# Designing a minibinder against a bacterial cupin domain-containing protein

Target sequence: MTSAYMQYPTGLDFCPLLEGLERDHCQCPHWGYVIEGSIRVNYEDGTEEVVGAGEIYYWPSGHTVFVEEAVKMVEFSPHDQMSQVLAHVVGKL

Starting binder, 78 residues: GAKEALEFFKNNPKLYKQFIEDSKILIKYEKKLLEEVKGKDNVIIEVPVEPGIRVTIMKLKTKDTGLVFFIFIHHRNN

Every structure and binding effect described here is predicted by computation, not measured.

## Trial 1: L15V and D22N

Does predicted binding rise after L15V and D22N?

Result: No, it stays flat, and the starting design stands. In the binder's second helix, V15 rests on target F76 as leucine does. N22 preserves aspartate's hydrogen bond to target S3, which suggests that this bond needs no negative charge.

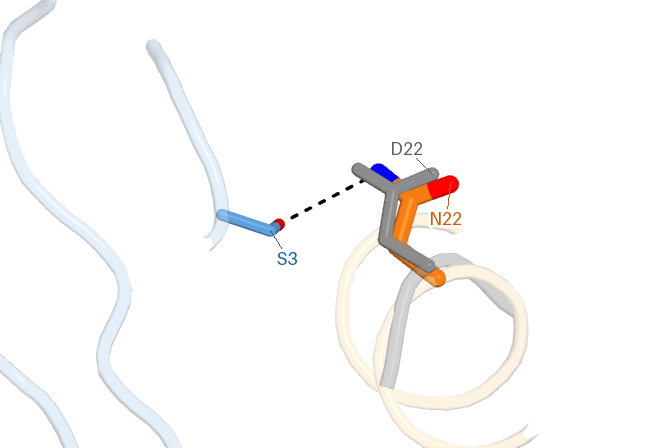
D22N beside target S3, with the old side chain in gray, the new one in orange and target residues in blue. Each close-up shows one of several predicted models, with close polar atoms joined by dashes; some don't hold up in repeat predictions, and the text doesn't count them.

## Trial 2: F8L and L15I

Is binding expected to get better or worse with F8L and L15I?

Result: Worse, most likely, so both are dropped. In the first helix, F8 spans target W31 and F76, whereas L8 reaches only W31. I15 still meets F76, but binder Q18 loses its hydrogen bond to target M1. Since position 15 tolerates valine, the missing ring is the likelier cause, though neither change is tested alone.

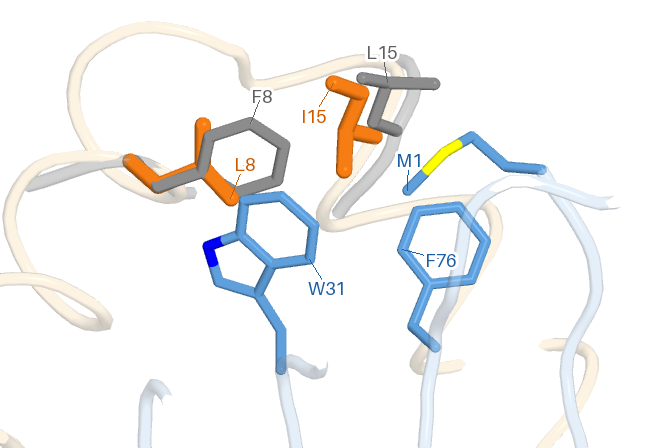
F8L and L15I with target M1, W31 and F76.

## Trial 3: F19L

Is the F19L variant a stronger or weaker predicted binder than the best design so far?

Result: A weaker one, and it is set aside. From the second helix, F19 lies across target V74, E75 and F76. Leucine holds only F76, and binder S23 also leaves V74. This stretch of target strand seems to need a broad ring to cover it.

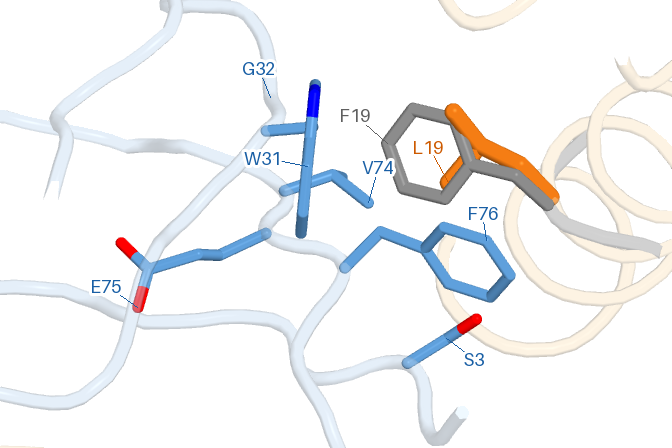
F19L among target W31, V74, E75 and F76.

## Trial 4: A2I and L6R

What is the call on A2I with L6R: keep, cut or indifferent?

Result: Indifferent; predicted binding is flat, and neither is adopted. Both first-helix positions lean on target I56. I2 maintains that contact while R6 only grazes it, so snug packing from position 6 appears dispensable in this pairing.

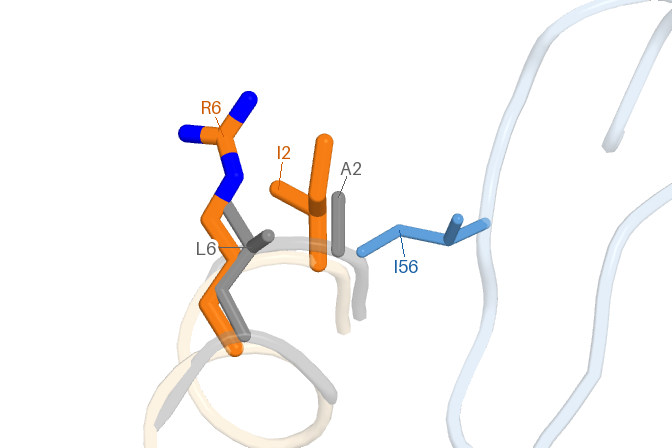
A2I and L6R beside target I56.

## Trial 5: E21R

Does modelled binding rise after E21R?

Result: No, it holds level, and E21 stays. Neither side chain at this second-helix position makes a lasting contact with the target, which probably explains why reversing the charge matters so little.

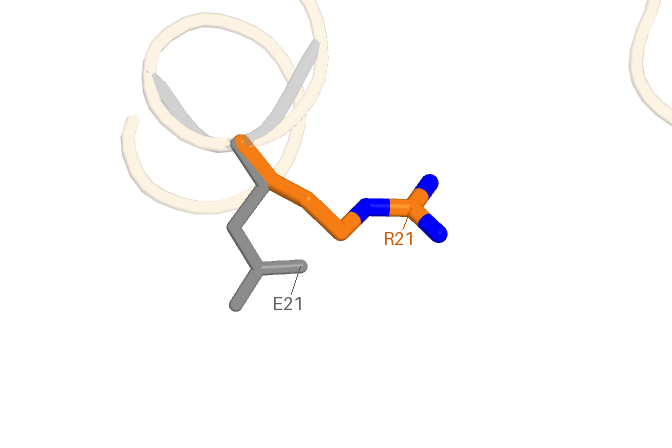
E21R, with no target residue near enough to draw.

## Trial 6: A2I

Does A2I alone make predicted binding better or worse?

Result: Most likely neither, so A2 remains. Alanine already sits against target I56, and isoleucine here merely brushes it. The extra hydrophobic bulk apparently finds no pocket to fill.

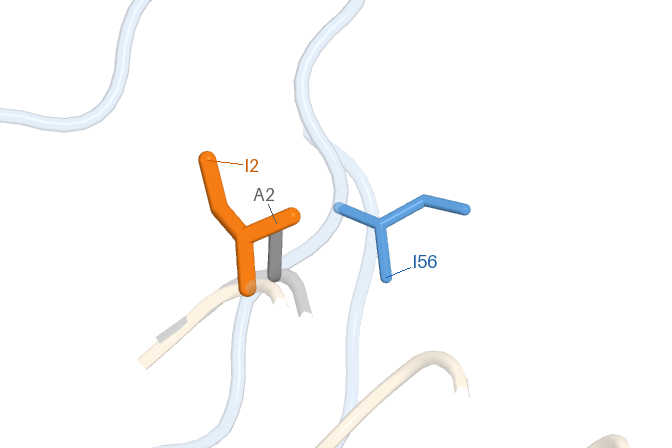
A2I beside target I56.

## Trial 7: F72Y

Which describes the F72Y variant, a stronger binder or a weaker one?

Result: Neither; it is predicted to bind equivalently and is not retained. On the binder's third strand, both rings contact target A4 and L86. Tyrosine also reaches T2, while binder L60 loses target V90. The added hydroxyl seems to fit without a net benefit.

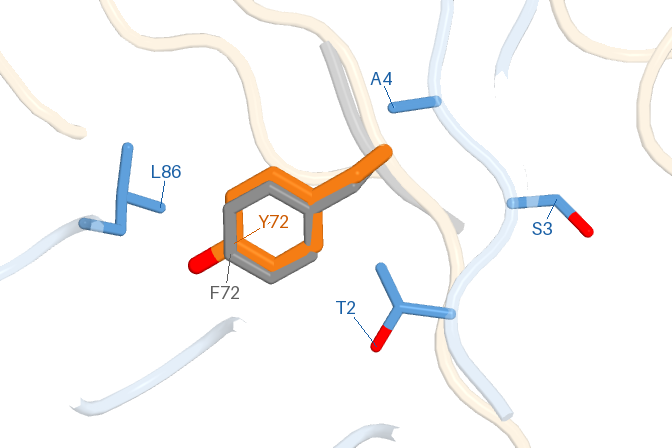
F72Y with target T2, A4 and L86.

## Trial 8: F19G and E30N

Should F19G with E30N be kept, cut or met with indifference?

Result: Cut; predicted binding worsens sharply. Glycine removes the ring covering target V74, E75 and F76, and binder F8 and L15 lose F76 too. Farther along the second helix, N30 gives up glutamate's packing on target Y5 and hydrogen bond to Q7. Trial 3 makes the lost ring a likely cause, and glycine can also destabilize a helix, but E30N may share the blame.

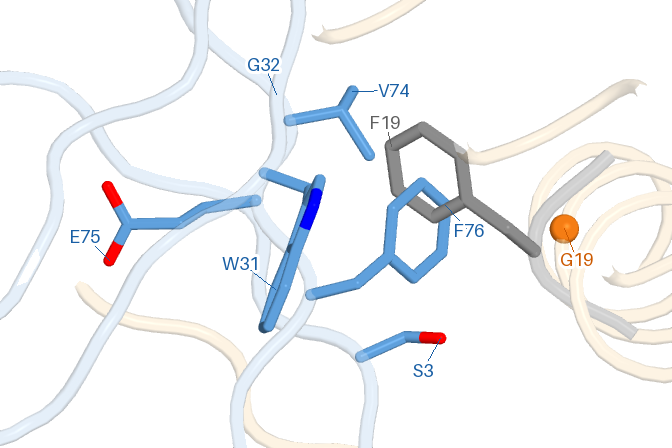
F19G with target W31, V74, E75 and F76.

## Trial 9: I71F

Does computed binding rise after I71F?

Result: Yes, it rises, and this becomes the best design so far. Like isoleucine, F71 on the third strand pairs its backbone with target Y5 and packs against that residue. Binder I27 now meets Y5 too, and binder E30 forms a salt bridge with target K72. The larger ring may organize the packing around Y5. The salt bridge is a less convincing explanation, since it also appears in trial 1 without a gain.

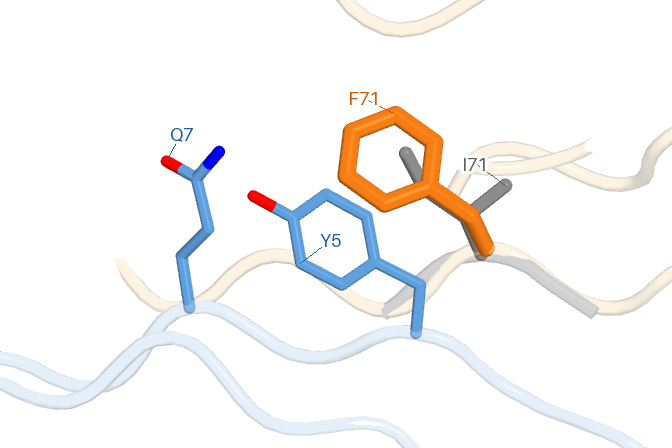
I71F beside target Y5 and Q7.

## Trial 10: S23A and T65A

Is binding expected to be better or worse with S23A and T65A?

Result: Most likely neither, and both are left out. In the second helix, A23 touches target V74 just as serine does. In a binder loop, T65 contacts target P9, G11 and L12, while alanine retains only L12. Binder T62 also picks up L12, perhaps compensating.

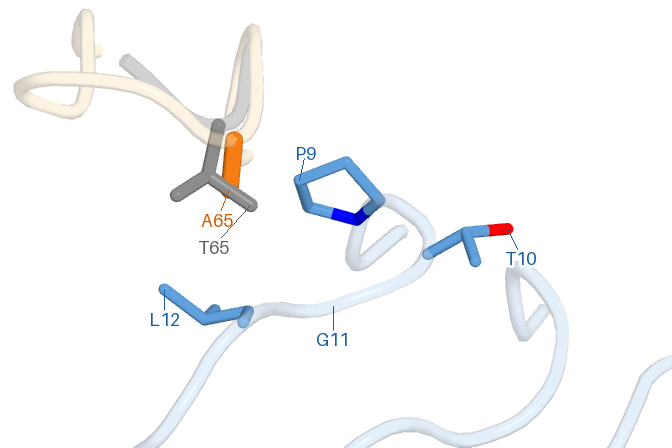
T65A beside the target loop from P9 to L12.

## Trial 11: R76P

Does R76P give a stronger or a weaker predicted binder?

Result: Neither; the two are equivalent, and R76 stays. Proline can disrupt a strand, but this position lies near the binder's end, where neither residue steadily engages the target.

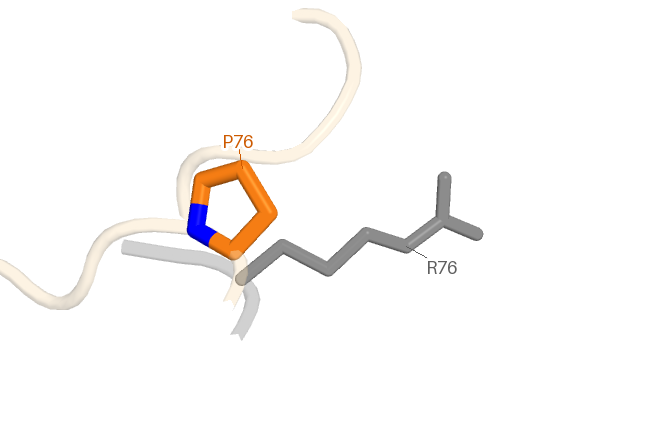
R76P, with no target residue within drawing range.

## Trial 12: K61I and F69Y

What is the call on K61I with F69Y: keep, cut or indifferent?

Result: Keep; predicted binding improves, and both join I71F in the best design so far. I61, on the second strand, only skims target L93. On the third strand, F69 pairs with target Q7, whereas Y69 nestles among Y8, L12, L17 and V89.

The strand has shifted register by one residue: binder F70, F72 and H74 now pair with target Q7, Y5 and S3. Because side chains alternate along a strand, this turns binder F71 toward target M6, Y8, F14 and L86. Binder N42 and K63 also gain target L93, and I44 gains V90. Better burial of the two rings plausibly explains the improvement, but neither change can take sole credit.

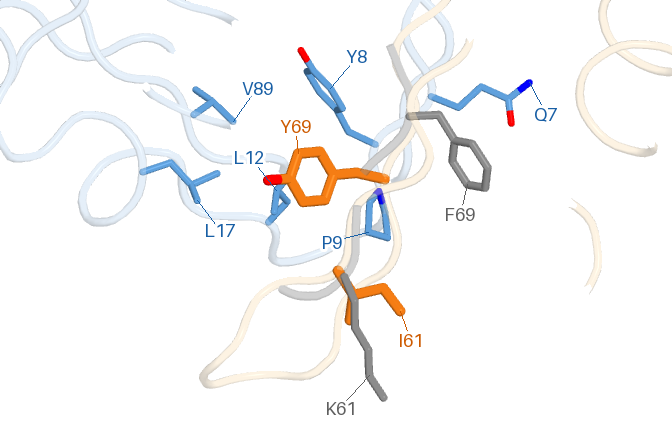
F69Y and K61I near target Q7, Y8, L12, L17 and V89, with the old binder overlaid on the new pose.

## Trial 13: Q18L

Does predicted binding rise after Q18L?

Result: No, it falls, so Q18 stays. This second-helix glutamine hydrogen-bonds to the backbone of target M1 and rests on F76. Leucine does neither and only brushes S3. The site appears to favor a long side chain with a polar tip.

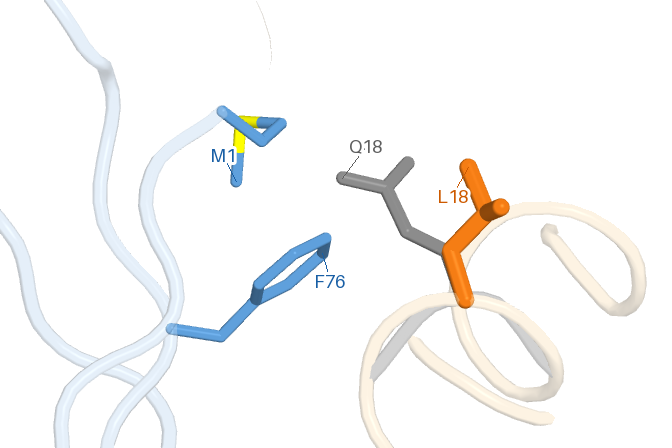
Q18L with target M1 and F76.

## Trial 14: E4K

Does modelled binding get better or worse with E4K?

Result: Much worse, most likely, and the change is discarded. Both side chains lie against target Y58 from the first helix, so the local contact does not explain the drop. Elsewhere, binder Q18 loses its bond to target M1, and binder N42 and I44 lose L93 and V90. The charge reversal may unsettle the overall pose.

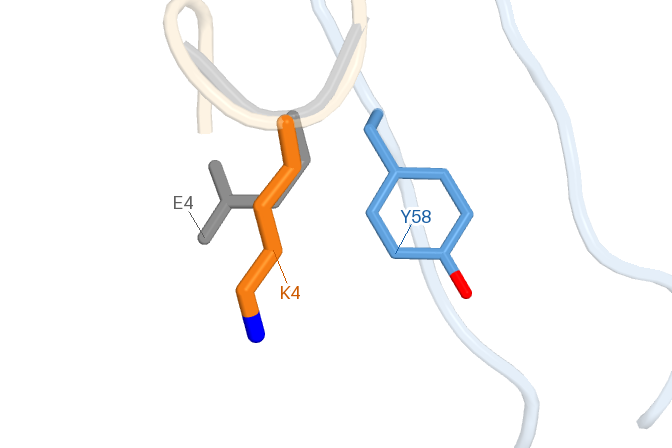
E4K beside target Y58.

## Trial 15: F71I

Is the F71I variant a stronger or weaker predicted binder than the best design so far?

Result: A far weaker one, so F71 stays. Its ring sits among target M6, Y8, F14 and L86, whereas I71 pairs with Y5, as in the original register. Binder N42, I44 and K63 lose their hold on target V90 and L93. The shifted arrangement evidently depends on the ring, even with Y69 and I61 present.

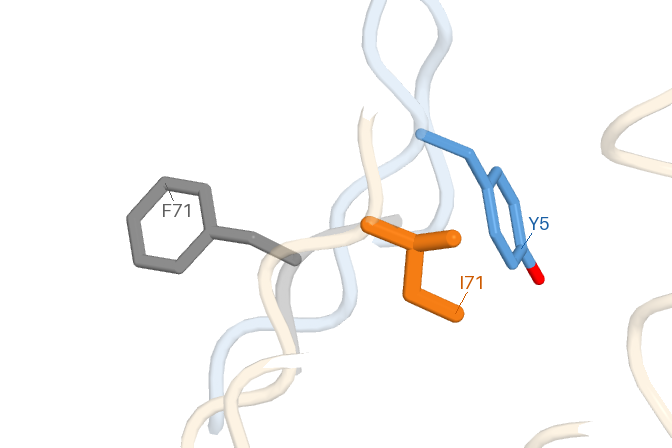
F71I beside target Y5, with the old binder overlaid on the new pose.

## Trial 16: N42I

Is N42I one to keep, one to cut, or indifferent?

Result: Indifferent; predicted binding is unchanged, and N42 remains. From the first strand, either side chain touches target L93. That terminal residue may be too exposed to reward a more hydrophobic partner.

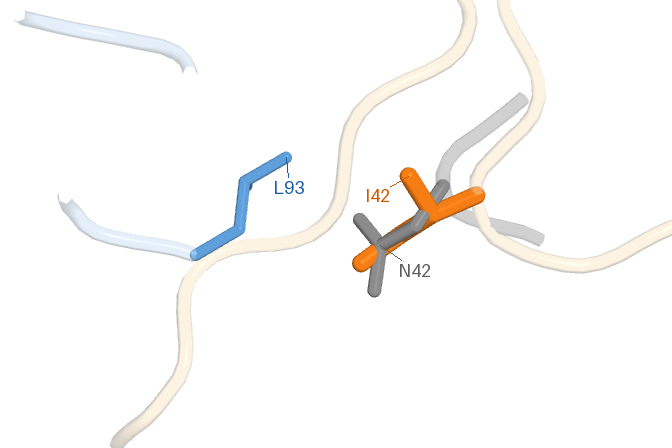
N42I beside target L93.

## Trial 17: F9W and E30R

Does computed binding rise after F9W and E30R?

Result: No, it stays flat, and neither is carried forward. In the first helix, W9 contacts target W31 and F76 as phenylalanine does. R30 still lies on target Y5 but lacks glutamate's hydrogen bonds to Y5 and Q7 and its salt bridge to K72. Those polar links seem dispensable, unless tryptophan offsets their loss.

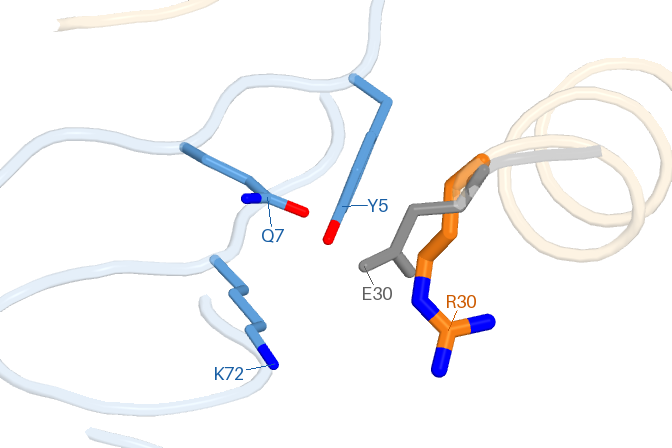
E30R with target Y5, Q7 and K72.

## Trial 18: F72H

Is binding expected to get better or worse with F72H?

Result: Worse, most likely, so F72 stays. It pairs with the backbone of target Y5 and packs against Y5 and Q7, whereas H72 hydrogen-bonds to T2. Binder N42, I44 and K63 again lose target V90 and L93. The smaller, more polar ring seems to let the strand slip. Tyrosine, tolerated in the earlier register, preserves the six-membered ring.

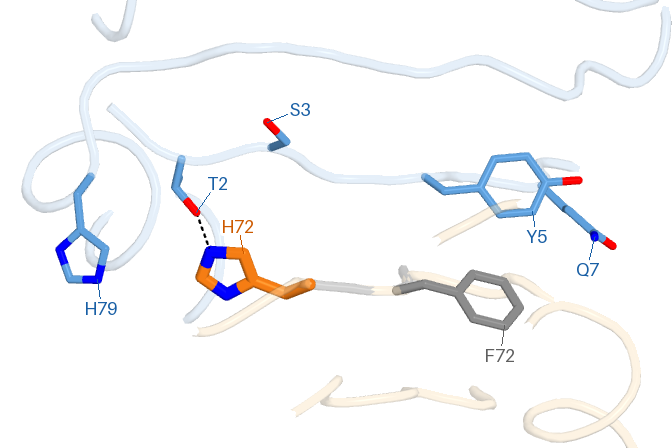
F72H with target T2, S3, Y5 and Q7.

## Trial 19: A5S and L15Y

Do A5S and L15Y give a stronger or a weaker predicted binder?

Result: Neither; binding is comparable, and they are not adopted. In the first helix, S5 trades alanine's packing on target I56 and Y57 for a hydrogen bond to the Y57 backbone. Y15 keeps target F76 and adds M1. Both positions appear tolerant, though opposing effects could cancel.

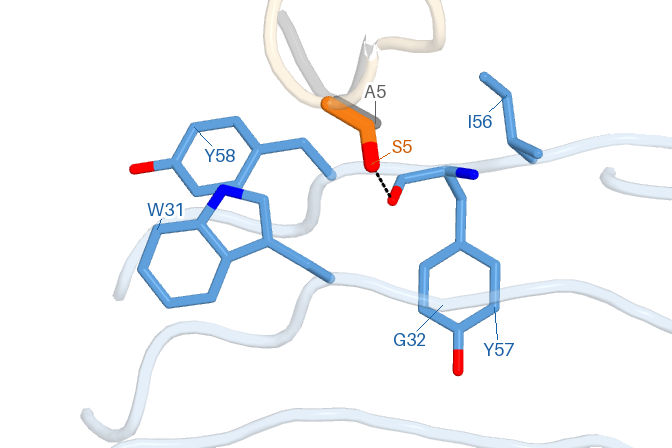
A5S near target I56, Y57 and Y58.

## The best design and what the target favors

The best design comes from trial 12 and carries K61I, F69Y and I71F. It is predicted to bind far better than the starting design, with a confidently modelled interface.

Final sequence: GAKEALEFFKNNPKLYKQFIEDSKILIKYEKKLLEEVKGKDNVIIEVPVEPGIRVTIMKLITKDTGLVYFFFIHHRNN

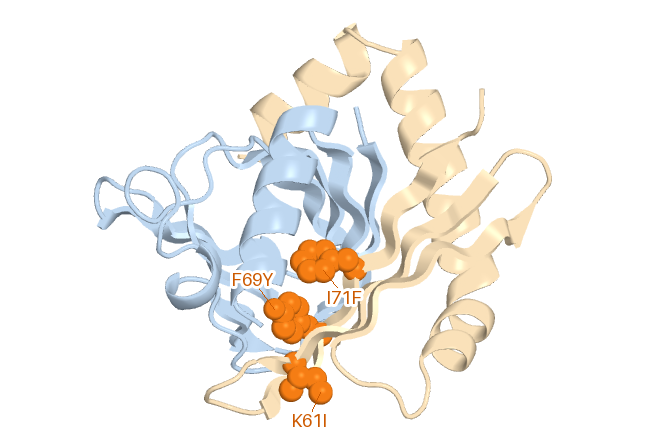
The final complex, with the target in pale blue, the binder in pale orange and the changed side chains as orange spheres.

The predictions favor a binder strand paired with target S3, Y5 and Q7 and held in register by aromatic side chains. Binder F71 fills the hydrophobic site at target M6, Y8, F14 and L86, Y69 lies among Y8, L12, L17 and V89, and F72 covers Y5 and Q7.

On the helical side, they favor a broad ring at binder position 19 over target V74 to F76, probably another at position 8 against W31 and F76, and glutamine at 18 to reach the M1 backbone. Binder positions 2, 15, 21, 42 and 76 appear tolerant, and the added bulk or hydrophobicity tried at 2 and 42 brings no predicted gain.

The changes to avoid, by these predictions, are shrinking the rings at binder positions 19 and 71, and probably 8, or introducing histidine at 72, leucine at 18 or lysine at 4.